# Editing a nanobody against an SCP2 sterol-binding domain-containing protein

Target, an SCP2 sterol-binding domain-containing protein from Actinomycetota: MTTGTSERRRSPAAAFFDDLAGRGCEPLLKNVSGTIRFDLDDGGRVEHWSVSIDEGDVAVSHSRARADAVIRLAKSTFEGMIGGRVNAMAATLRGELVAEGDLSLMTMFQRVFPGPAGT

Starting nanobody, numbered sequentially along the chain: EVQLVESGGGLVEAGGSLRLSCVASGLTFSLQFMAWFRQVPGQEREFVSHINRRGRQTYYADSVKGRFTISRDNAKNAMYLQMNELKPDDTAVYYCAATNSRIVYDDDPDDYDFWGQGTQVTVSS

The two are predicted to dock like this:
Amino acid sequence: MTTGTSERRRSPAAAFFDDLAGRGCEPLLKNVSGTIRFDLDDGGRVEHWSVSIDEGDVAVSHSRARADAVIRLAKSTFEGMIGGRVNAMAATLRGELVAEGDLSLMTMFQRVFPGPAGT
Amino acid sequence: EVQLVESGGGLVEAGGSLRLSCVASGLTFSLQFMAWFRQVPGQEREFVSHINRRGRQTYYADSVKGRFTISRDNAKNAMYLQMNELKPDDTAVYYCAATNSRIVYDDDPDDYDFWGQGTQVTVSS
């Protein structure tokens, strides 16, 4: 049984996944297939976002689904990544992000995060 | 409009197996998630499992994980639930559900737009 549905839908993280799903087929992931789960730690509560990609065709569930790759990090770090303030590779090297499974999938997925201004 | 029809329910002894089917008709090419729910009289509908359109993403309630397997055949517009190691606690009316949304949040009934009429599964001890 999950907690607080409306709060999850309004957070920057939830908005990101809603927008990603709304795009349908994401061109930046056109040659990408697999499943990736983000486990976002929010003050000791872990929130799960599971993303399925099939040659760019994206579907998302707010559930702890089985995945080819699992990324664990603080929710605030994730929100920094989607806002363009935190570089995912840099966060990985600092130990702020823990990744398991298909690391190439995670590398390719990072393409959907905002780049620096003007990119 | 989408219509969903479940079949495959019945009476089975504990430890047995059943395979449920759900056939969709109408404008079905856009169904992005399909799910199974179940309901015991006097209780709210309980999420059992969901599957996305491509079948790549599956998710199970803890109470059925490892015993139930969801699958989908888009050529037949059908979804299936293979139920193994059935327990008396699995006794319920099982409902097929679906949505055109590419995102599901809590897997509660409000996430799903289309529903079947249900099929009874009874597991005797």

All structures here are computed, and calculation rather than measurement decides whether an edit strengthens, weakens or maintains binding.

## Step 1: Y105S

What happens when Y105, in the binder's CDR3, becomes serine?

Result: The edit is strongly disfavored by the calculation. The tyrosine hydrogen-bonds to target D18 and rests against target W49, whereas the serine variant has no reliable modelled placement. Serine keeps a hydroxyl but probably lacks the reach and surface to replace the ring. The starting nanobody remains the working design.

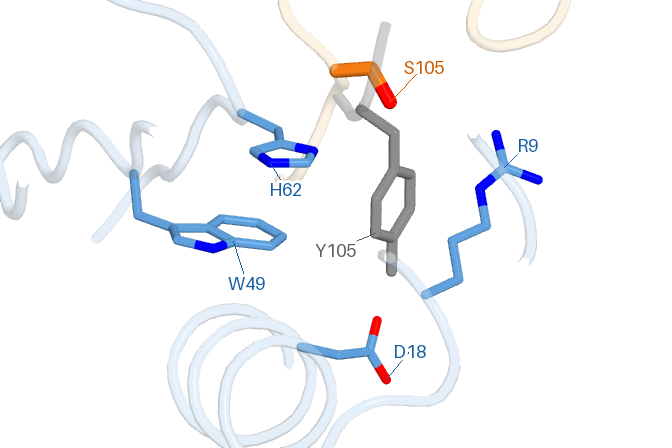
Y105S laid onto the earlier pose near target D18 and W49, with the old side chain gray, the new one orange and target residues blue. In every panel, a dashed line is a polar contact in that particular model; the discussion ignores those that don't recur across predictions.

## Step 2: Y105W

How does tryptophan fare at the same position?

Result: Predicted affinity is higher. W105 gives up the hydrogen bond to target D18 but lies against target R10, A14, D18 and W49, and its backbone hydrogen-bonds to target H62. The broader ring seems to cover this helix-and-strand patch better, even though binder I103 loses touch with target A21. Y105W enters the working design.

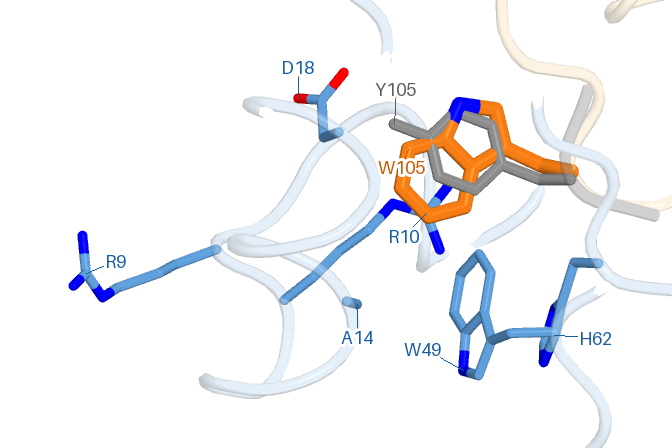
Y105W with target R9, R10, A14, D18, W49 and H62.

## Step 3: I103P/W105R

What do proline at 103 and arginine at 105 do to CDR3?

Result: The pair is predicted to impair binding severely, and the model cannot settle on a complex. Binder I103 ordinarily touches target D18 and V60. Proline could distort the backbone pairing on either side of it, while arginine gives up the aromatic face of W105. Either could be responsible, and neither is kept.

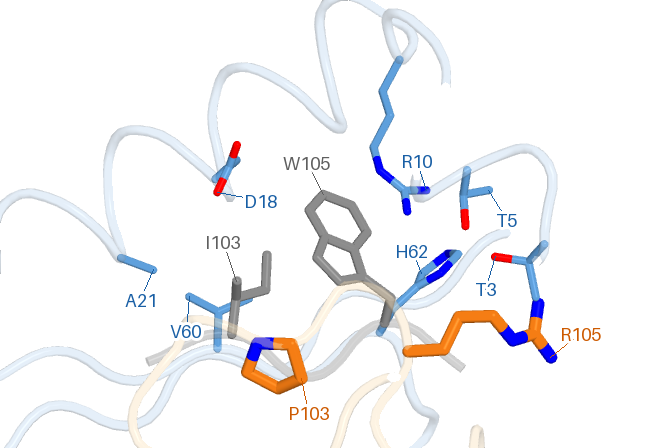
I103P/W105R laid onto the earlier pose near target R10, D18, A21, V60 and H62.

## Step 4: W105H/D106K

What follows from histidine at 105 and a charge reversal next door?

Result: This variant is far less likely to bind, by the model, which finds no dependable arrangement. Histidine offers less surface than W105. Binder D106 only grazes target T5 and H62, but a lysine there might be repelled by the target's arginine-rich N-terminal stretch. The effects cannot be separated, and both edits are dropped.

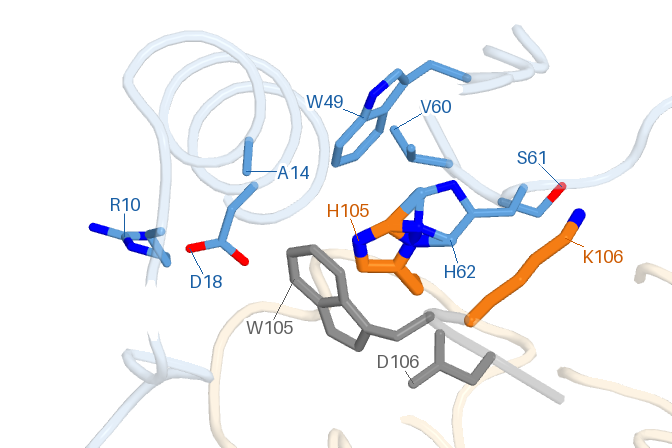
W105H/D106K with target R10, A14, D18, W49 and H62.

## Step 5: V104I

Does a slightly longer side chain matter at CDR3 position 104?

Result: Predicted affinity is essentially unchanged. Both residues form backbone hydrogen bonds with target V60 and H62, and isoleucine adds a contact with target S61. The position appears to work mainly through its main chain. The working design keeps valine.

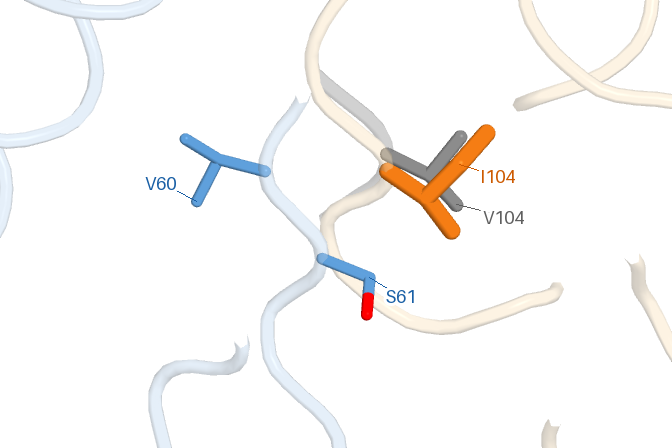
V104I beside target V60 and S61.

## Step 6: R102L

What is the effect of leucine in place of the CDR3 arginine?

Result: The variant underperforms badly in silico, with no trustworthy pose. Binder R102 forms a salt bridge with target D57, hydrogen-bonds to the backbone of target V58, touches target A21 and G24, and pairs its own backbone with target V60. Leucine cannot supply those polar side-chain interactions, a likely reason for the drop. R102 stays.

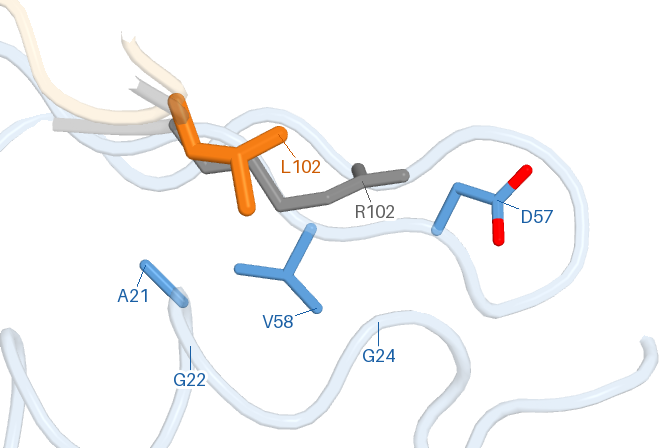
R102L with target A21, G22, G24, D57 and V58.

## Step 7: F33L

How does the model respond to leucine at CDR1 position 33?

Result: Predicted affinity is much lower, and the binder's placement becomes uncertain. F33 sits against target A59, a modest contact for so large an effect. The ring may also brace the binder's own loops, though the interface contacts cannot show that. F33 is retained.

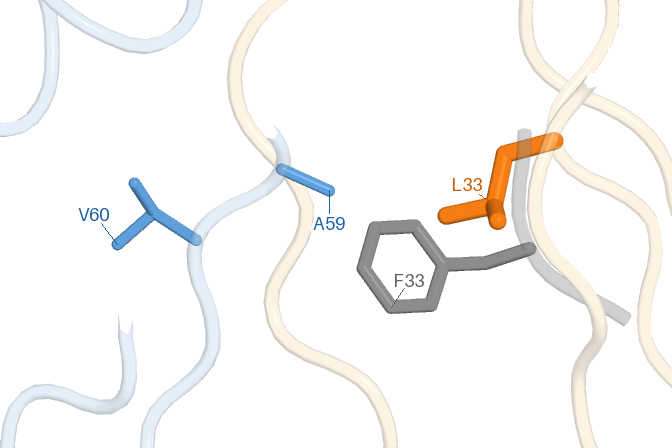
F33L beside target A59 and V60.

## Step 8: N52V/V104I

What happens when valine at CDR2 position 52 accompanies isoleucine at 104?

Result: The combination outperforms the working design in silico. Binder V52 replaces a hydrogen bond to target S52 with simple packing, and binder Q57 gains a hydrogen bond to the backbone of target R66. I104 again adds contact with target S61. Since V104I alone is neutral, the gain points to N52V, at least alongside I104, perhaps because a compact nonpolar group seats CDR2 better. Both edits are carried forward.

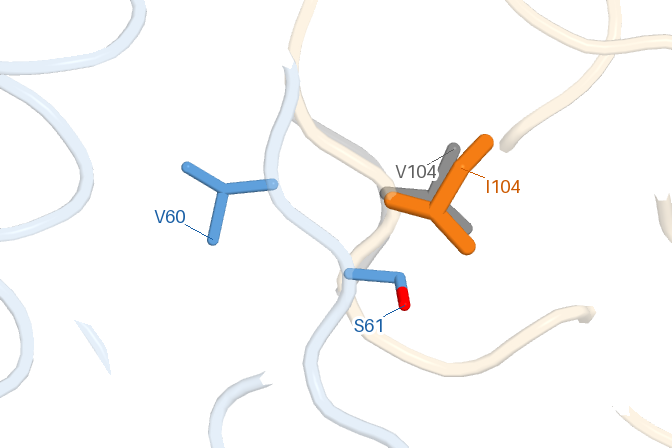
V104I, one edit of the pair, beside target V60 and S61.

## Step 9: Y59F/R102Y

What comes of phenylalanine at CDR2 position 59 with tyrosine at 102?

Result: The calculation disfavors the pair by a wide margin. Binder F59 still lies along target S63 and R64. Y102 keeps target A21 and the backbone bond to V60, but loses G24, the D57 salt bridge and the hydrogen bond to V58. Binder Q57 also trades its bond to target R66 for contact with target S52. The losses at 102 echo R102L, although Y59F may contribute. Neither edit is adopted.

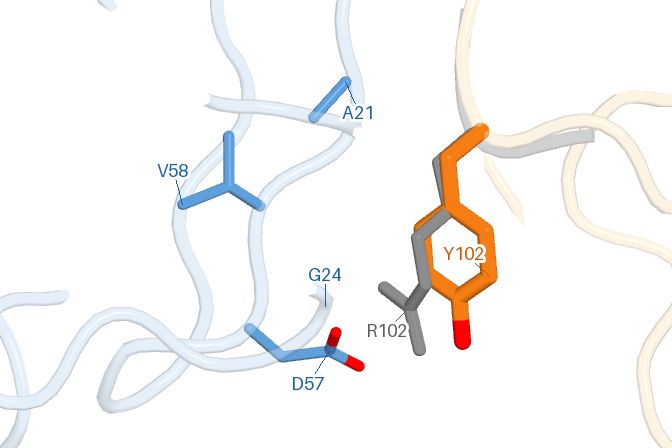
R102Y with target A21, G24, D57 and V58.

## Step 10: V52L/D106L

How do leucines at binder positions 52 and 106 fare together?

Result: Binding is predicted to suffer greatly, and no convincing complex emerges. Leucine might crowd the spot where binder V52 meets target S52. D106 only brushes target T5, yet replacing it removes a negative charge near the target's arginines. The cause is unresolved, and the working design stands.

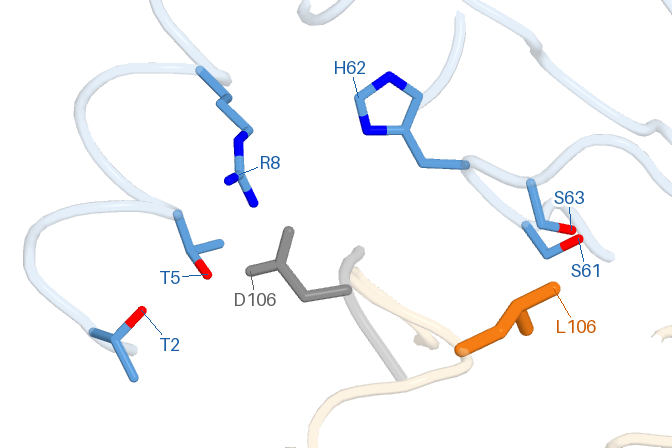
D106L laid onto the earlier pose near target T5, R8, S61 and H62.

## Step 11: W105M

What does a flexible methionine do at position 105?

Result: Predicted affinity is lower. W105 here contacts target R9, A14, D18 and W49, with a backbone hydrogen bond to H62. M105 touches target R8, W49 and H62 but loses that bond and the contacts with R9, A14 and D18. A narrow hydrophobic chain apparently covers only part of the patch. Tryptophan stays.

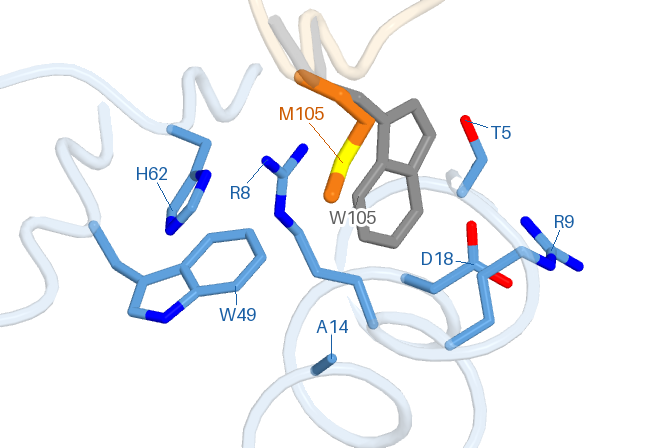
W105M with target R8, R9, A14, D18, W49 and H62.

## Step 12: Q32R/Y59M

What results from arginine at CDR1 position 32 and methionine at 59?

Result: The model makes this variant much less likely to bind and cannot position it reliably. Binder Q32 has only marginal contact with target D57 and A59, while Y59 lies along target S63 and R64. Arginine may crowd the interface, or methionine may replace the flat ring poorly. Both are discarded, with neither singled out.

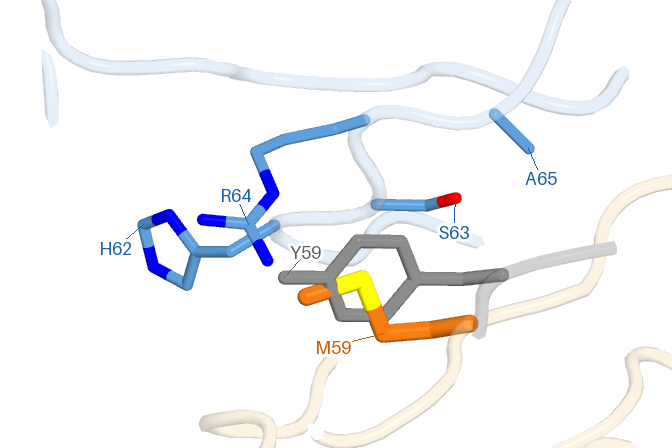
Y59M with target H62, S63, R64 and A65.

## Step 13: L31I

What changes when L31 in CDR1 becomes its isomer, isoleucine?

Result: The edit is predicted to improve binding greatly. Neither residue makes lasting contact with the target, so the effect looks indirect. Binder R54 gains packing and a salt bridge with target D57, while binder R53 loses its bridge to that residue. Binder R56 gains a salt bridge with target D68. Binder F33 leaves target S61, and binder Q57 leaves target T35. Branching closer to the backbone may reshape CDR1 and shift the neighboring CDR2. L31I joins the working design.

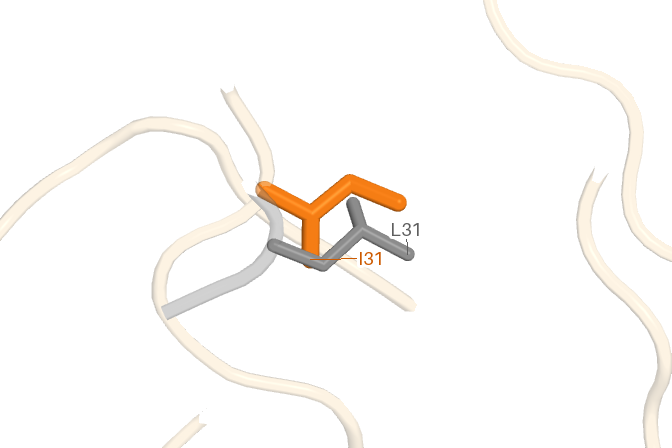
L31I, with no target residue close enough to be drawn.

## Step 14: I104L

How does leucine compare with isoleucine at 104?

Result: The two perform about equally in silico. The backbone hydrogen bonds to target V60 and H62 persist, as does contact with target S61, again suggesting that side-chain branching matters little here. I104 stays.

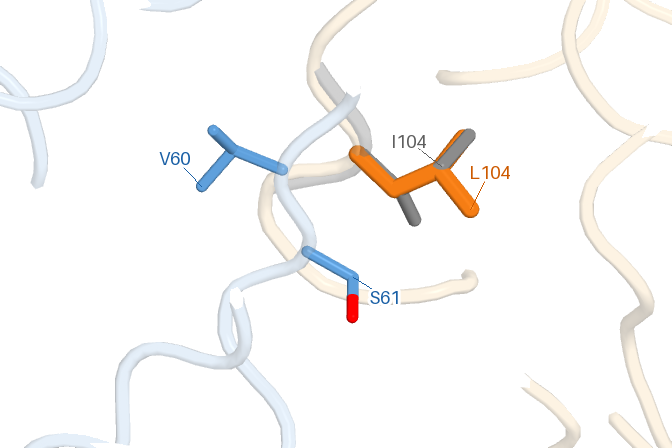
I104L beside target V60 and S61.

## Step 15: I103L

What does the same swap do at 103?

Result: The calculation shows no clear preference. Leucine touches target D18 and V60 as isoleucine does, so either shape seems to fit. Binder D106 gains a salt bridge with target R9, without an evident predicted benefit. I103 is kept.

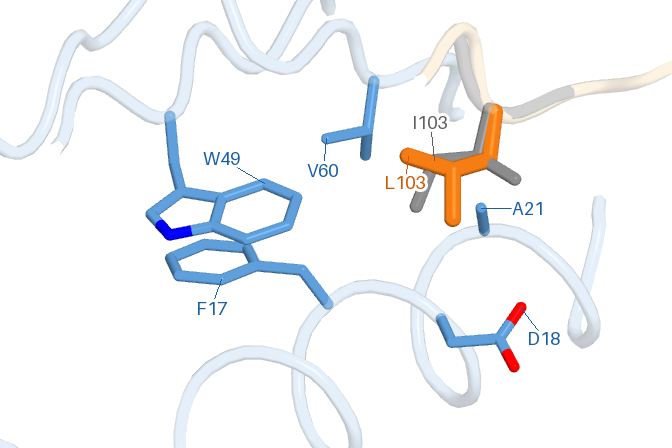
I103L with target F17, D18, A21, W49 and V60.

## What does this target want from a binder?

The best design carries L31I/N52V/V104I/Y105W. Its predicted affinity is far higher than that of the start, and its interface is modelled with confidence.

Best design: EVQLVESGGGLVEAGGSLRLSCVASGLTFSIQFMAWFRQVPGQEREFVSHIVRRGRQTYYADSVKGRFTISRDNAKNAMYLQMNELKPDDTAVYYCAATNSRIIWDDDPDDYDFWGQGTQVTVSS

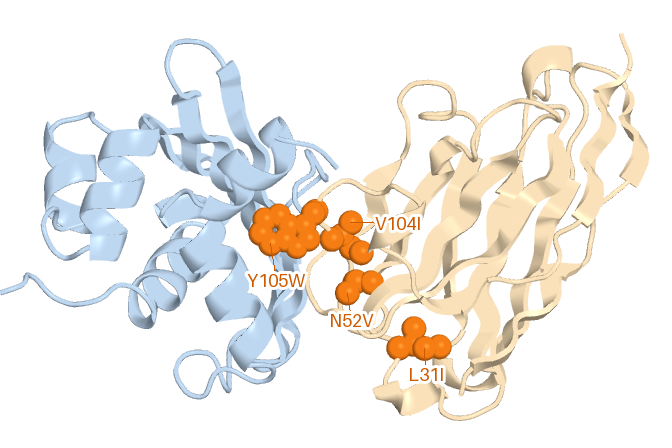
The whole final complex, with the target pale blue, the binder pale orange and the side chains that differ from the start as orange spheres.

The predictions favor a CDR3 that pairs its backbone with target V60 and H62. Binder position 102 is best served by arginine, reaching target D57 and V58, and position 105 by tryptophan, spanning target A14, D18 and W49. Between them, 103 accepts isoleucine or leucine, and 104 accepts either of those or valine.

Outside CDR3, the calculations favor phenylalanine at binder position 33, a compact valine at 52 and isoleucine at 31, away from direct contact. In the best model, binder R54 forms salt bridges with target D54 and D57, R56 with target D68, and D106 with target R8. Binder Q57 hydrogen-bonds to target S50 and S61, and Y59 lies along target S63 to A65. These five binder residues are never edited alone, so their individual worth is uncertain.

The predictions argue against smaller side chains at 105, removing the charge at 102, and leucine at 33. Proline at 103, leucine at 52, arginine at 32 and replacements of Y59 or D106 appear only in disfavored pairs, which calls for caution without establishing that each is harmful.